# Side-chain replacements in a minibinder against SigV

The target is the RNA polymerase sigma factor SigV from Oscillospiraceae.

Target sequence: MGCSDLDSIAKDNMQRLYANAFMLLGSKHDAEDAAEEAIYQLYRRKPEFESDEHARAWLIRVTVNAALKQLRRRKFISDNSENELDAAAVDFDFSDRSDIIKAVHSLPTKLRTVIMLYYYDDMSSSEISRLLKIPQSTVTTRLSRGRKALKELLKGEYDYE

Starting minibinder: MSEAEKAFEELKKLLIELMEKMDELEEEIEKNGSEEAKNLEPIVRPDLSQAFQAVMELFLALN

Folding the sequences together gives this model.
Amino acid sequence: MGCSDLDSIAKDNMQRLYANAFMLLGSKHDAEDAAEEAIYQLYRRKPEFESDEHARAWLIRVTVNAALKQLRRRKFISDNSENELDAAAVDFDFSDRSDIIKAVHSLPTKLRTVIMLYYYDDMSSSEISRLLKIPQSTVTTRLSRGRKALKELLKGEYDYE
Amino acid sequence: MSEAEKAFEELKKLLIELMEKMDELEEEIEKNGSEEAKNLEPIVRPDLSQAFQAVMELFLALN
């Protein structure tokens, strides 16, 4: 299909890929790595795209997969040996509850992931189910819990901690 | 409340509203079988998601 060339596809989407990865990962460095992995795969595989929209969706999927791999690796490495965790302190700081980014990153990872895939990435619960390899009912439950938690954080409602 | 805090509160309200509209569209399809909602979803939901993205990216830029 006569979509844009690979260099244009990479340039036009890099900011979006980075932002998407950052919503999942909370680290600029890790988000850059995930976005760069997707760009590397673009040049390595040189897929045939039907449109620029097809290319963007493909790049987003690769970026999300790279971010999910990092989250799994981070879990394997995070044994709390170093506990300077700005994210943990932010999770309980009411002054930071007005910051949408901090609210999103205070969600448990499993809830944040389905929330961002559903609302930010425009994926259906069935698509998320296939991507994460979990039952669709689990996706729906996590969306319900994540939605409630995020709305409480965003409305400034008091946390009982 | 400062003007910046007011703007942040308005953006948070917008984000919640966007989530609710996307939820309403899904609910009309899954629970009510609405053919109108099924026809509208591929047209409307991408725009709602783009608005959600824009709000999130604004806050990302502010950090």
């Amino acid at each position: 299909m006569g979509c844009s060339d690979l260099d244009s596809i990479a340039k036009d989407n890099m900011q979006r890929l980075y932002a998407n990865a950052f919503m999942l990962l909370g680290s600029k460095h890790d988000a850059e790595d995930a976005a760069e992995e997707a760009i590397y795969q673009l040049y390595r595989r040189k897929p045939e795209f039907e449109s620029d929209e097809h290319a963007r969706a493909w790049l987003i999927r690769v970026t999300v997969n790279a971010a999910l791999k990092q989250l799994r690796r981070r879990k394997f490495i995070s044994d709390n040996s170093e506990n300077e965790l700005d994210a943990a302190a932010v999770d309980f700081d009411f002054s930071d509850r007005s910051d949408i980014i901090k609210a999103v990153h205070s969600l448990p990872t499993k809830l944040r992931t389905v929330i961002m895939l559903y609302y930010y990435d425009d994926m259906s619960s069935s698509e998320i189910s296939r991507l994460l390899k979990i039952p669709q009912s689990t996706v729906t439950t996590r969306l319900s819990r994540g939605r409630k938690a995020l709305k409480e954080l965003l409305k400034g409602e008091y946390d009982y901690e | 409340m400062s003007e910046a805090e007011k703007a942040f509160e308005e953006l948070k309200k917008l984000l919640i509203e966007l989530m609710e509209k996307m939820d309403e569209l899904e609910e009309e399809i899954e629970k009510n079988g609405s053919e109108e909602a099924k026809n509208l979803e591929p047209i409307v939901r991408p725009d709602l998601s783009q608005a959600f993205q824009a709000v999130m990216e604004l806050f990302l830029a502010l950090n």

All structures here are computer models, and every effect on binding is predicted from them rather than measured.

## 1. Candidate E9Q, I16L, Q53I

In the starting binder, the first working design, Glu9 has no steady contact and Ile16 lies against target Lys151, Leu154 and Lys155. Binder Gln53 rests on target Tyr120 and hydrogen-bonds to its backbone. Predicted binding after these replacements is much weaker. No reliable pose emerges, so the cause is uncertain, although isoleucine cannot supply the glutamine's hydrogen bond.

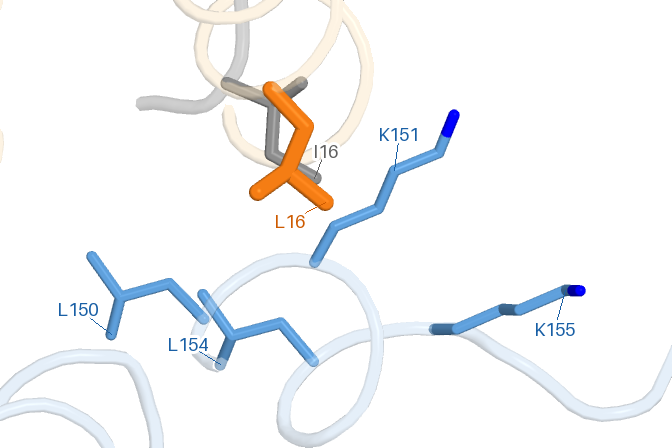
Replacement I16L beside target Leu150, Lys151, Leu154 and Lys155, with the old side chain gray, the new one orange and target residues blue. In every panel, a dashed line is a polar contact in that particular model; some don't hold up in repeat predictions, and the text doesn't count them.

## 2. Candidate F8L, L40A, E41K, E57A

Binder Phe8 grazes target Ser98, while Leu40 and Glu41 have no lasting partners. Binder Glu57 forms a salt bridge with target Arg16, touches Ala19 and hydrogen-bonds to Tyr120. With these replacements in place, the binder is predicted to fall far short of the working design. Its placement is unresolved. Losing the carboxylate at position 57 is a plausible cause, since alanine can form neither polar interaction.

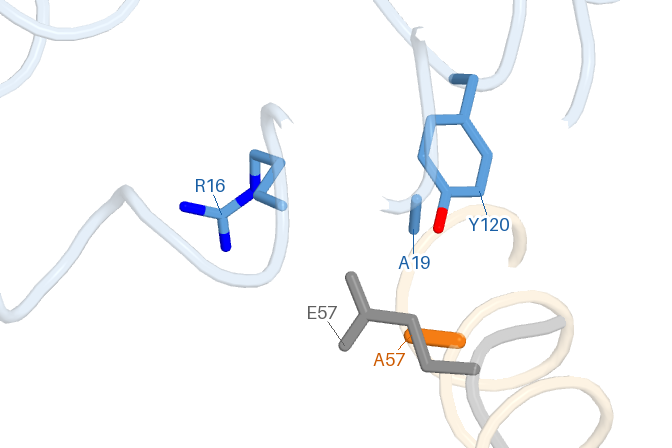
Replacement E57A beside target Arg16, Ala19 and Tyr120.

## 3. Candidate M22Y, D23A, Q53L

Binder Met22 and Asp23 both meet target Tyr119, with Asp23 hydrogen-bonding to it and pairing with target Arg147. Binder Gln53 bonds to the backbone of target Tyr120. In the model, these replacements seem highly unfavorable to binding. No dependable complex forms, perhaps because alanine leaves the arginine without its acidic partner, though the other changes may contribute.

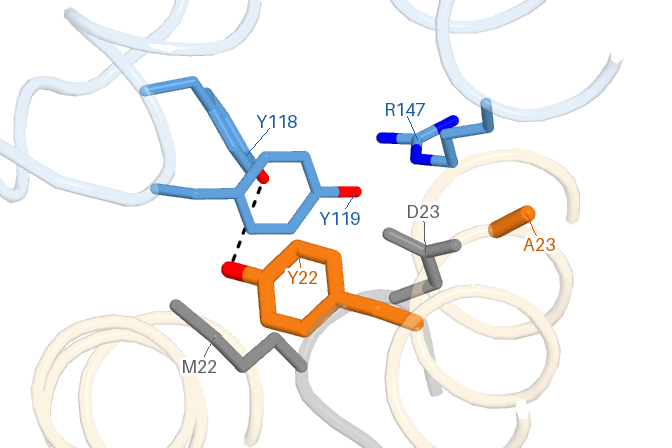
Replacements D23A and M22Y beside target Tyr118, Tyr119 and Arg147.

## 4. Candidate I16L, E57I, L60M

Binder Ile16 contacts target Lys151, Leu154 and Lys155, Glu57 pairs with target Arg16, and Leu60 covers target Ala19, Phe22 and Met23. Binding after these replacements is computed to be far weaker. The pose is indeterminate. Both I16L and the loss of Glu57 recur from earlier candidates, making each suspect without isolating either.

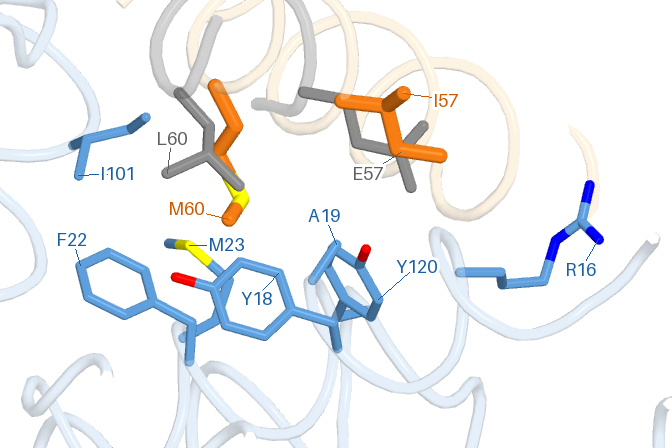
Replacements L60M and E57I beside target Arg16, Tyr18, Ala19, Phe22, Met23, Ile101 and Tyr120.

## 5. Candidate K12Y, E26R, S49N, F52Y

On the binder's first helix, Lys12 touches target Ser98, Ile100 and Leu154, bonding to the last one's backbone, and Glu26 skims target Tyr118 and Ser125. On the second, Ser49 bonds to the backbone of target Tyr119 and Tyr120, while Phe52 lies against those rings and Met116. This candidate is expected to underperform the working design by a wide margin. Without a trustworthy pose, one can only suggest that the tyrosines crowd their sites.

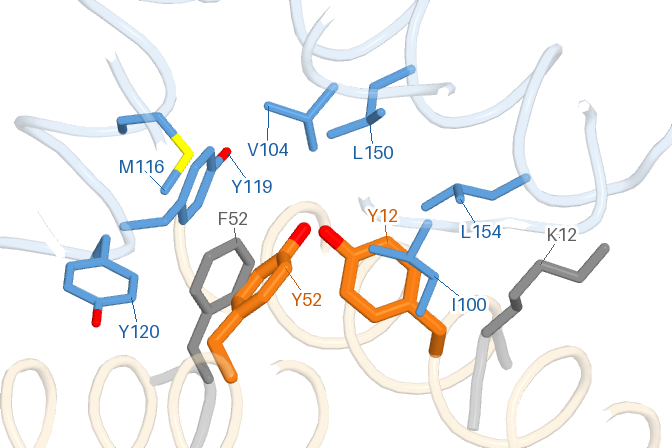
Replacements K12Y and F52Y, overlaid on the working design's pose, beside target Ile100, Val104, Met116, Tyr119, Tyr120, Leu150 and Leu154.

## 6. Candidate F8I, K12E, E57R, L60R

Binder Phe8 and Lys12 sit by target Ser98, with Lys12 also reaching Ile100 and Leu154. Binder Glu57 pairs with target Arg16, and Leu60 covers target Ala19, Phe22 and Met23. Together, the replacements appear strongly unfavorable to predicted binding.

The pose shifts, and binder Ile8 settles on target Ser98. Binder Glu12 gains hydrogen bonds around target Ser98 but lies near the like-charged Asp99. Binder Arg57 finds no stable partner, and Arg60 moves to target Tyr18. Charge repulsion and lost hydrophobic contact probably outweigh the salt bridges gained elsewhere.

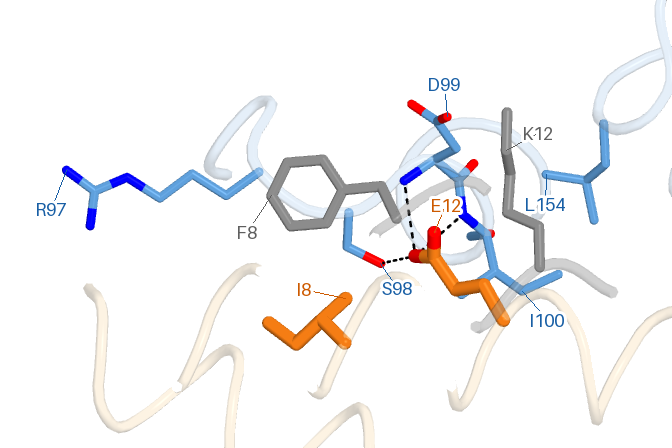
Replacements K12E and F8I beside target Arg97, Ser98, Asp99, Ile100 and Leu154.

## 7. Candidate L15M, D23E, R45F, F52Y

Binder Leu15 rests on target Ile100, and Asp23 engages target Tyr119 and Arg147. Binder Arg45 bonds to the backbone of target Tyr118 and pairs with Asp122, while Phe52 meets target Met116, Tyr119 and Tyr120. Modelled binding after these replacements is much weaker. No convincing pose results. Phenylalanine cannot retain the salt bridge at position 45, which may matter, and the longer acid at position 23 may also fit poorly.

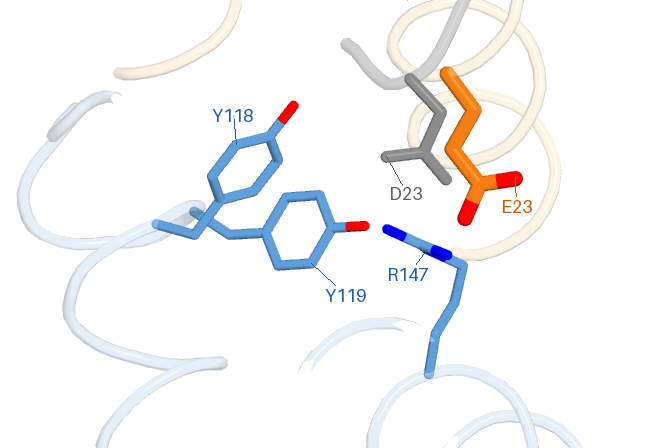
Replacement D23E, overlaid on the working design's pose, beside target Tyr118, Tyr119 and Arg147.

## 8. Candidate I43E, R45K, F52L

Binder Ile43 has no steady contact, Arg45 engages target Tyr118 and Asp122, and Phe52 lies against target Met116, Tyr119 and Tyr120. With these replacements, the binder is predicted to outbind the working design, and all three are carried forward.

The pose shifts. Binder Lys45 keeps the salt bridge to target Asp122, adds contact with Tyr119 and bonds to the backbone of Met123. Binder Leu52 touches its site only lightly, and Glu43 remains unengaged. Elsewhere, binder Lys13 reaches target Tyr158, while Asp23 loses its bond to target Tyr119. The smaller side chains may let the helices seat better, but no single replacement can be credited.

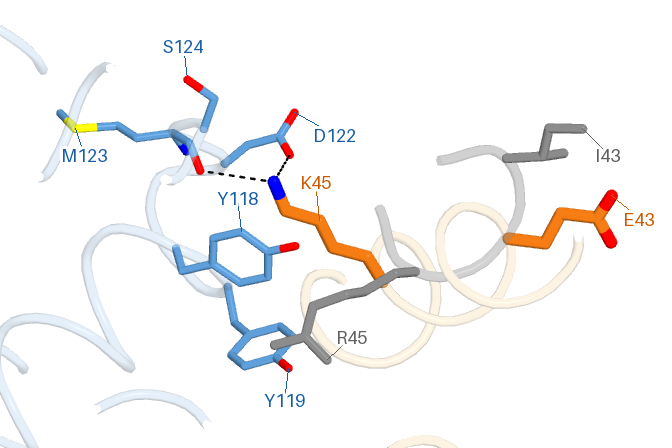
Replacements R45K and I43E, with the old binder overlaid on the new pose, beside target Tyr118, Tyr119, Asp122, Met123 and Ser124.

## 9. Candidate L11I, K45Q, E57L

Binder Leu11 brushes target Ile100, Lys45 pairs with target Asp122, and Glu57 now has no steady contact. Placed in the working design, these replacements seem highly unfavorable to computed binding. Binder Ile11 packs against target Ile100, and Leu57 grazes target Arg16. Binder Gln45 stays on target Tyr118 and Tyr119 but loses the salt bridge and backbone bond. That loss is the likeliest explanation, though removing Glu57 may also count.

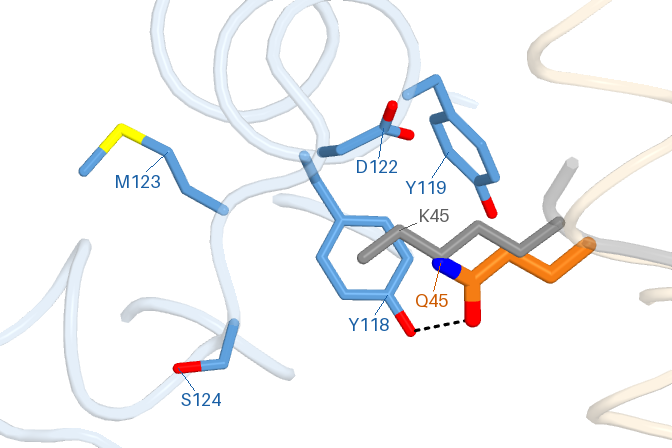
Replacement K45Q beside target Tyr118, Tyr119, Asp122, Met123 and Ser124.

## 10. Candidate F8L, E26D, M56W

Binder Phe8 lies on target Ser98, Glu26 pairs with target Arg147, and Met56 nestles among target Ala19, Phe22, Met23 and Tyr120. Predicted binding after these replacements is weaker. Binder Asp26 preserves the salt bridge, while Leu8 only skims target Arg97 and Ile100. Binder Trp56 touches target Met23, Ile101 and Tyr120 but gives up Ala19 and Phe22, suggesting that a rigid indole suits this hollow less well than flexible methionine.

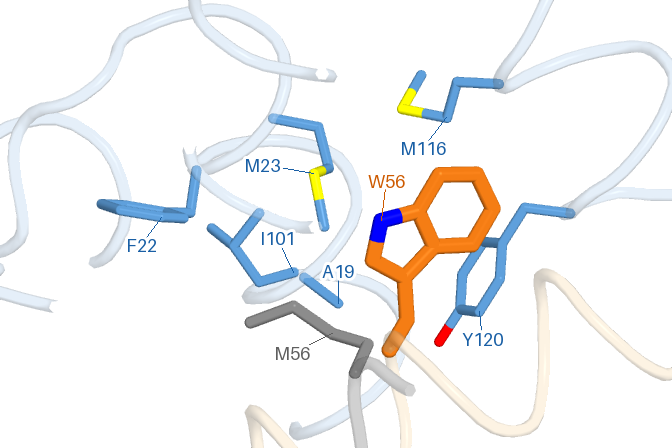
Replacement M56W beside target Ala19, Phe22, Met23, Ile101, Met116 and Tyr120.

## 11. Candidate M19I, E41K, L48M, S49I

Binder Met19 contacts target Arg147, Leu150 and Lys151, and Glu41 has no lasting partner. Binder Leu48 and Ser49 touch target Tyr119, the serine also bonding to its backbone. In the model, this candidate appears to outbind the working design, and so takes its place.

Binder Ile19 and Met48 keep their predecessors' partners, and Lys41 stays free. Binder Ile49 gives up the hydrogen bond but rests against target Tyr119 and Asp122, and Leu52 now packs on that tyrosine too. Fuller nonpolar coverage of the ring may explain the collective gain.

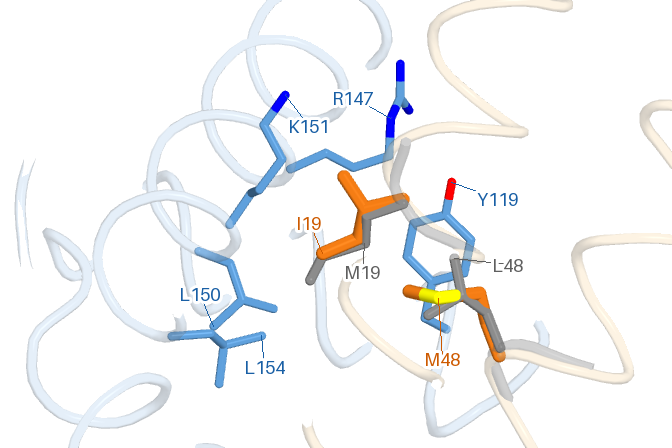
Replacements M19I and L48M beside target Tyr119, Arg147, Leu150, Lys151 and Leu154.

## 12. Candidate P42A, F59Y, L60Q

Binder Pro42 makes no steady contact, Phe59 lies among target Phe22, Phe94, Asp96, Arg97 and Ile101, and Leu60 touches target Gln15, Tyr18 and Ala19. These replacements seem favorable to predicted binding, and all enter the working design.

Binder Tyr59 retains most of the ring's contacts and adds a hydrogen bond to target Asp96, while Gln60 bonds to the backbone of target Gln15. The new hydroxyl may help, as may replacing a helical proline, although binder Ala42 itself does not engage the target.

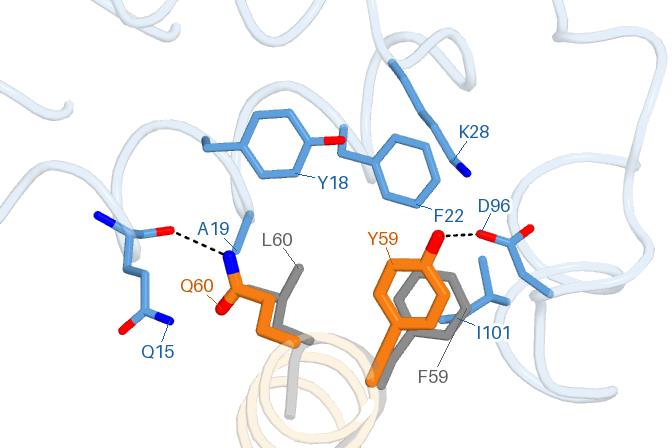
Replacements F59Y and L60Q beside target Gln15, Tyr18, Ala19, Phe22, Lys28, Asp96 and Ile101.

## 13. Candidate K12M, E20K, Y59W

Binder Lys12 now pairs with target Asp99 and lies along Ile100, Leu154 and Tyr158. Binder Glu20 pairs with target Lys155, and Tyr59 bonds to target Asp96. Binding after these replacements is expected to be far weaker. The binder cannot be placed reliably. Both salt bridges are forfeited, and a lysine at position 20 would face the target's own lysines, so electrostatics is a likely cause.

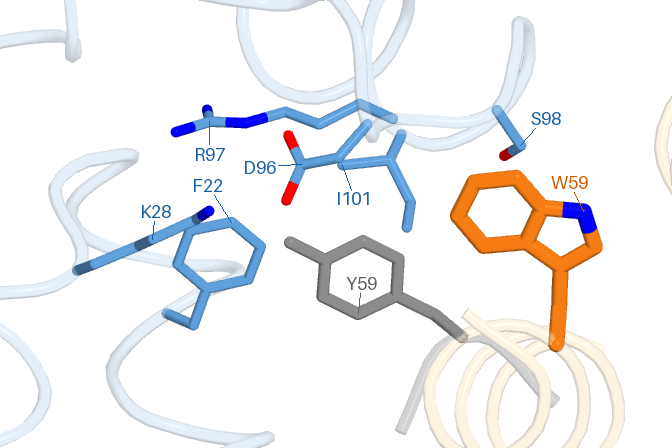
Replacement Y59W, overlaid on the working design's pose, beside target Phe22, Lys28, Asp96, Arg97, Ser98 and Ile101.

## 14. Candidate L11I, A54S, V55A

Binder Leu11 brushes target Ile100, Ala54 has no steady partner, and Val55 contacts target Ile100 and Ile101. With these replacements, the binder is predicted roughly to match the working design, which is retained. Binder Ile11 sits more firmly on target Ile100, Ala55 keeps Ile100 but loses Ile101, and Ser54 remains unengaged. Small gains and losses may cancel.

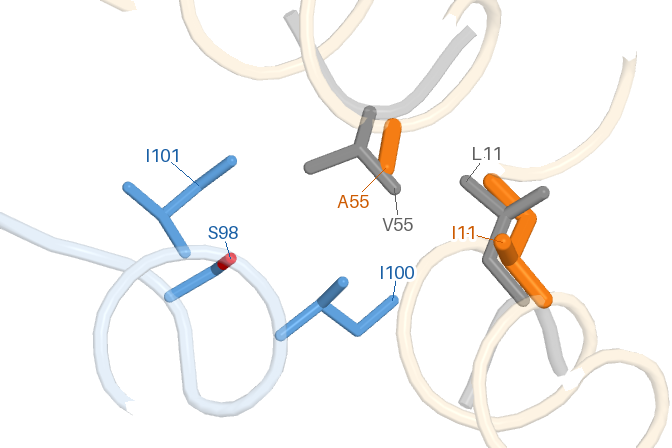
Replacements V55A and L11I beside target Ser98, Ile100 and Ile101.

## 15. Candidate E26L, K45E, M48K

Binder Glu26 lightly touches target Arg147, Lys45 pairs with target Asp122, and Met48 rests on target Tyr119. The calculation suggests that these replacements are highly unfavorable to binding. No credible pose is found. Glutamate at position 45 would probably repel target Asp122, consistent with the poor showing of every candidate lacking a positive charge there.

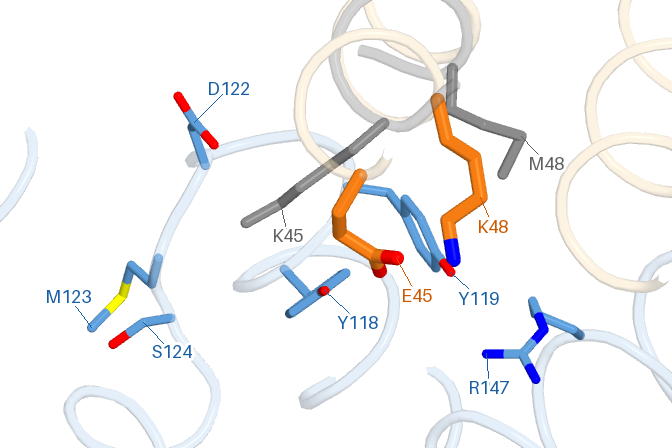
Replacements K45E and M48K, overlaid on the working design's pose, beside target Tyr118, Tyr119, Asp122, Met123, Ser124 and Arg147.

## 16. Candidate F8L, L11I, Q50S

Binder Phe8 contacts target Ser98, Leu11 grazes target Ile100, and Gln50 has no lasting contact. Predicted binding after these replacements is about the same, and the working design stands. Binder Leu8 skims target Ser98 and Ile100, Ile11 packs against Ile100, and Ser50 stays free. This edge appears tolerant, making F8L and L11I unlikely causes of the earlier setbacks.

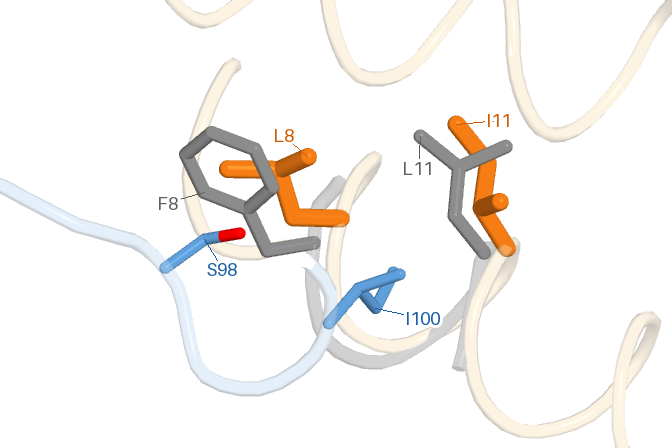
Replacements F8L and L11I beside target Ser98 and Ile100.

## 17. Candidate E9P, I16W, D23W, Y59E

Binder Glu9 lies near the like-charged target Asp99 and Glu161, and Ile16 touches target Leu154 and Lys155. Binder Asp23 pairs with target Arg147 and Lys151, while Tyr59 bonds to target Asp96. This candidate is computed to underperform the working design severely. It has no settled pose, and several causes are plausible: proline disrupts helices, tryptophan adds bulk and cannot form salt bridges, and binder Glu59 would face an aspartate.

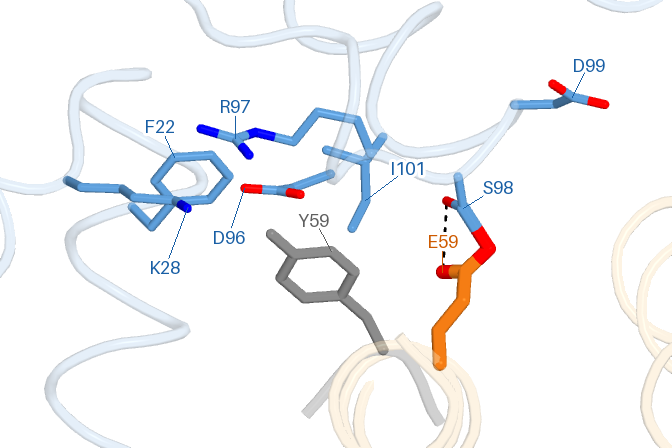
Replacement Y59E beside target Phe22, Lys28, Asp96, Arg97, Ser98, Asp99 and Ile101.

## 18. Candidate I49V, Q53E, Q60L

Binder Ile49 rests on target Tyr119 and Asp122, while Gln53 and Gln60 bond to the backbones of target Tyr120 and Gln15, respectively. These replacements seem largely inconsequential for predicted binding and are not adopted. Binder Val49 keeps the same partners, Glu53 only brushes target Tyr120, and Leu60 lies against target Gln15 and Tyr18. Both backbone hydrogen bonds disappear, implying that neither is essential here.

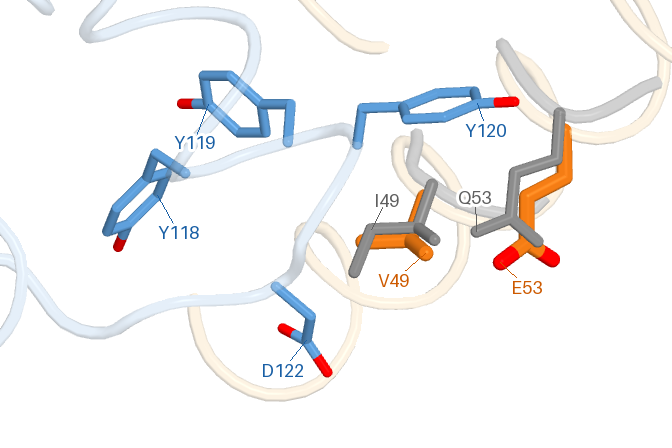
Replacements I49V and Q53E beside target Tyr118, Tyr119, Tyr120 and Asp122.

## 19. Candidate F8Q, M22W, L52D

Binder Phe8 touches target Ser98, Met22 contacts target Tyr119 and Arg147, and Leu52 lies against target Tyr119 and Tyr120. Modelled binding after these replacements is much weaker. Binder Gln8 gains hydrogen bonds to target Ser98 and the Asp99 backbone, and Trp22 extends to target Tyr118. However, binder Asp52 retains only target Tyr120, and neighboring Met56 loses target Ile101 and Tyr120. A carboxylate in this nonpolar patch probably costs more than the added contacts return.

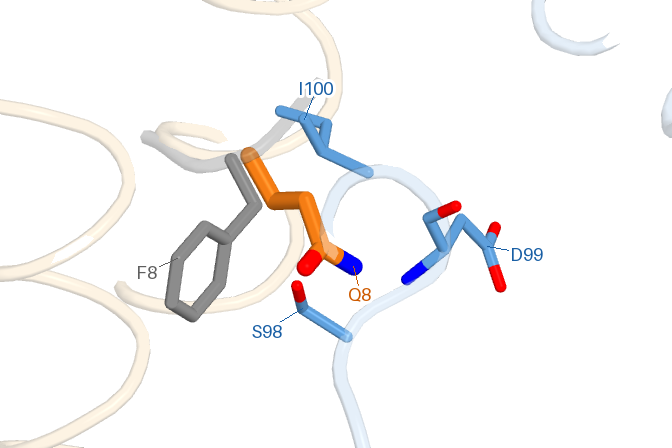
Replacement F8Q beside target Ser98, Asp99 and Ile100.

## The final design and what the target favors

The best design is candidate 12, which carries M19I, E41K, P42A, I43E, R45K, L48M, S49I, F52L, F59Y and L60Q. It is predicted to bind far better than the starting binder, with a confidently modelled interface.

Final sequence: MSEAEKAFEELKKLLIELIEKMDELEEEIEKNGSEEAKNLKAEVKPDMIQALQAVMELYQALN

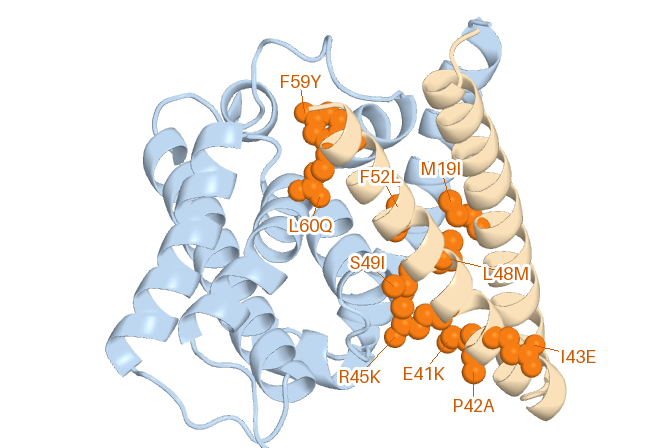
The final complex, with the target pale blue, the binder pale orange and side chains that differ from the start as orange spheres.

Because replacements are always tested in groups, the preferences of individual positions remain inferences. The predictions favor moderately sized nonpolar side chains through the middle of the interface. Binder Leu15, Ile16 and Ile19 cover target Ile100, Leu150 and Leu154, while binder Met22, Met48, Ile49 and Leu52 surround target Tyr119. Flexible binder Met56 spans target Ala19, Phe22, Met23, Ile101 and Tyr120, and binder Tyr59 combines ring packing with a hydrogen bond to target Asp96.

Around this core, the predictions favor complementary charges: binder Lys12 and Lys45 opposite target Asp99 and Asp122, and binder Glu20 and Asp23 opposite target Arg147, Lys151 and Lys155. Binder positions 8, 11, 49, 53, 55 and 60 tolerate some variation. The models argue against removing or reversing the paired charges, placing an acid at binder position 52 or 59, and introducing larger aromatic side chains at positions 16, 22, 52 or 56. Every candidate that replaces binder Glu57 also fares poorly, although the final contacts do not explain why.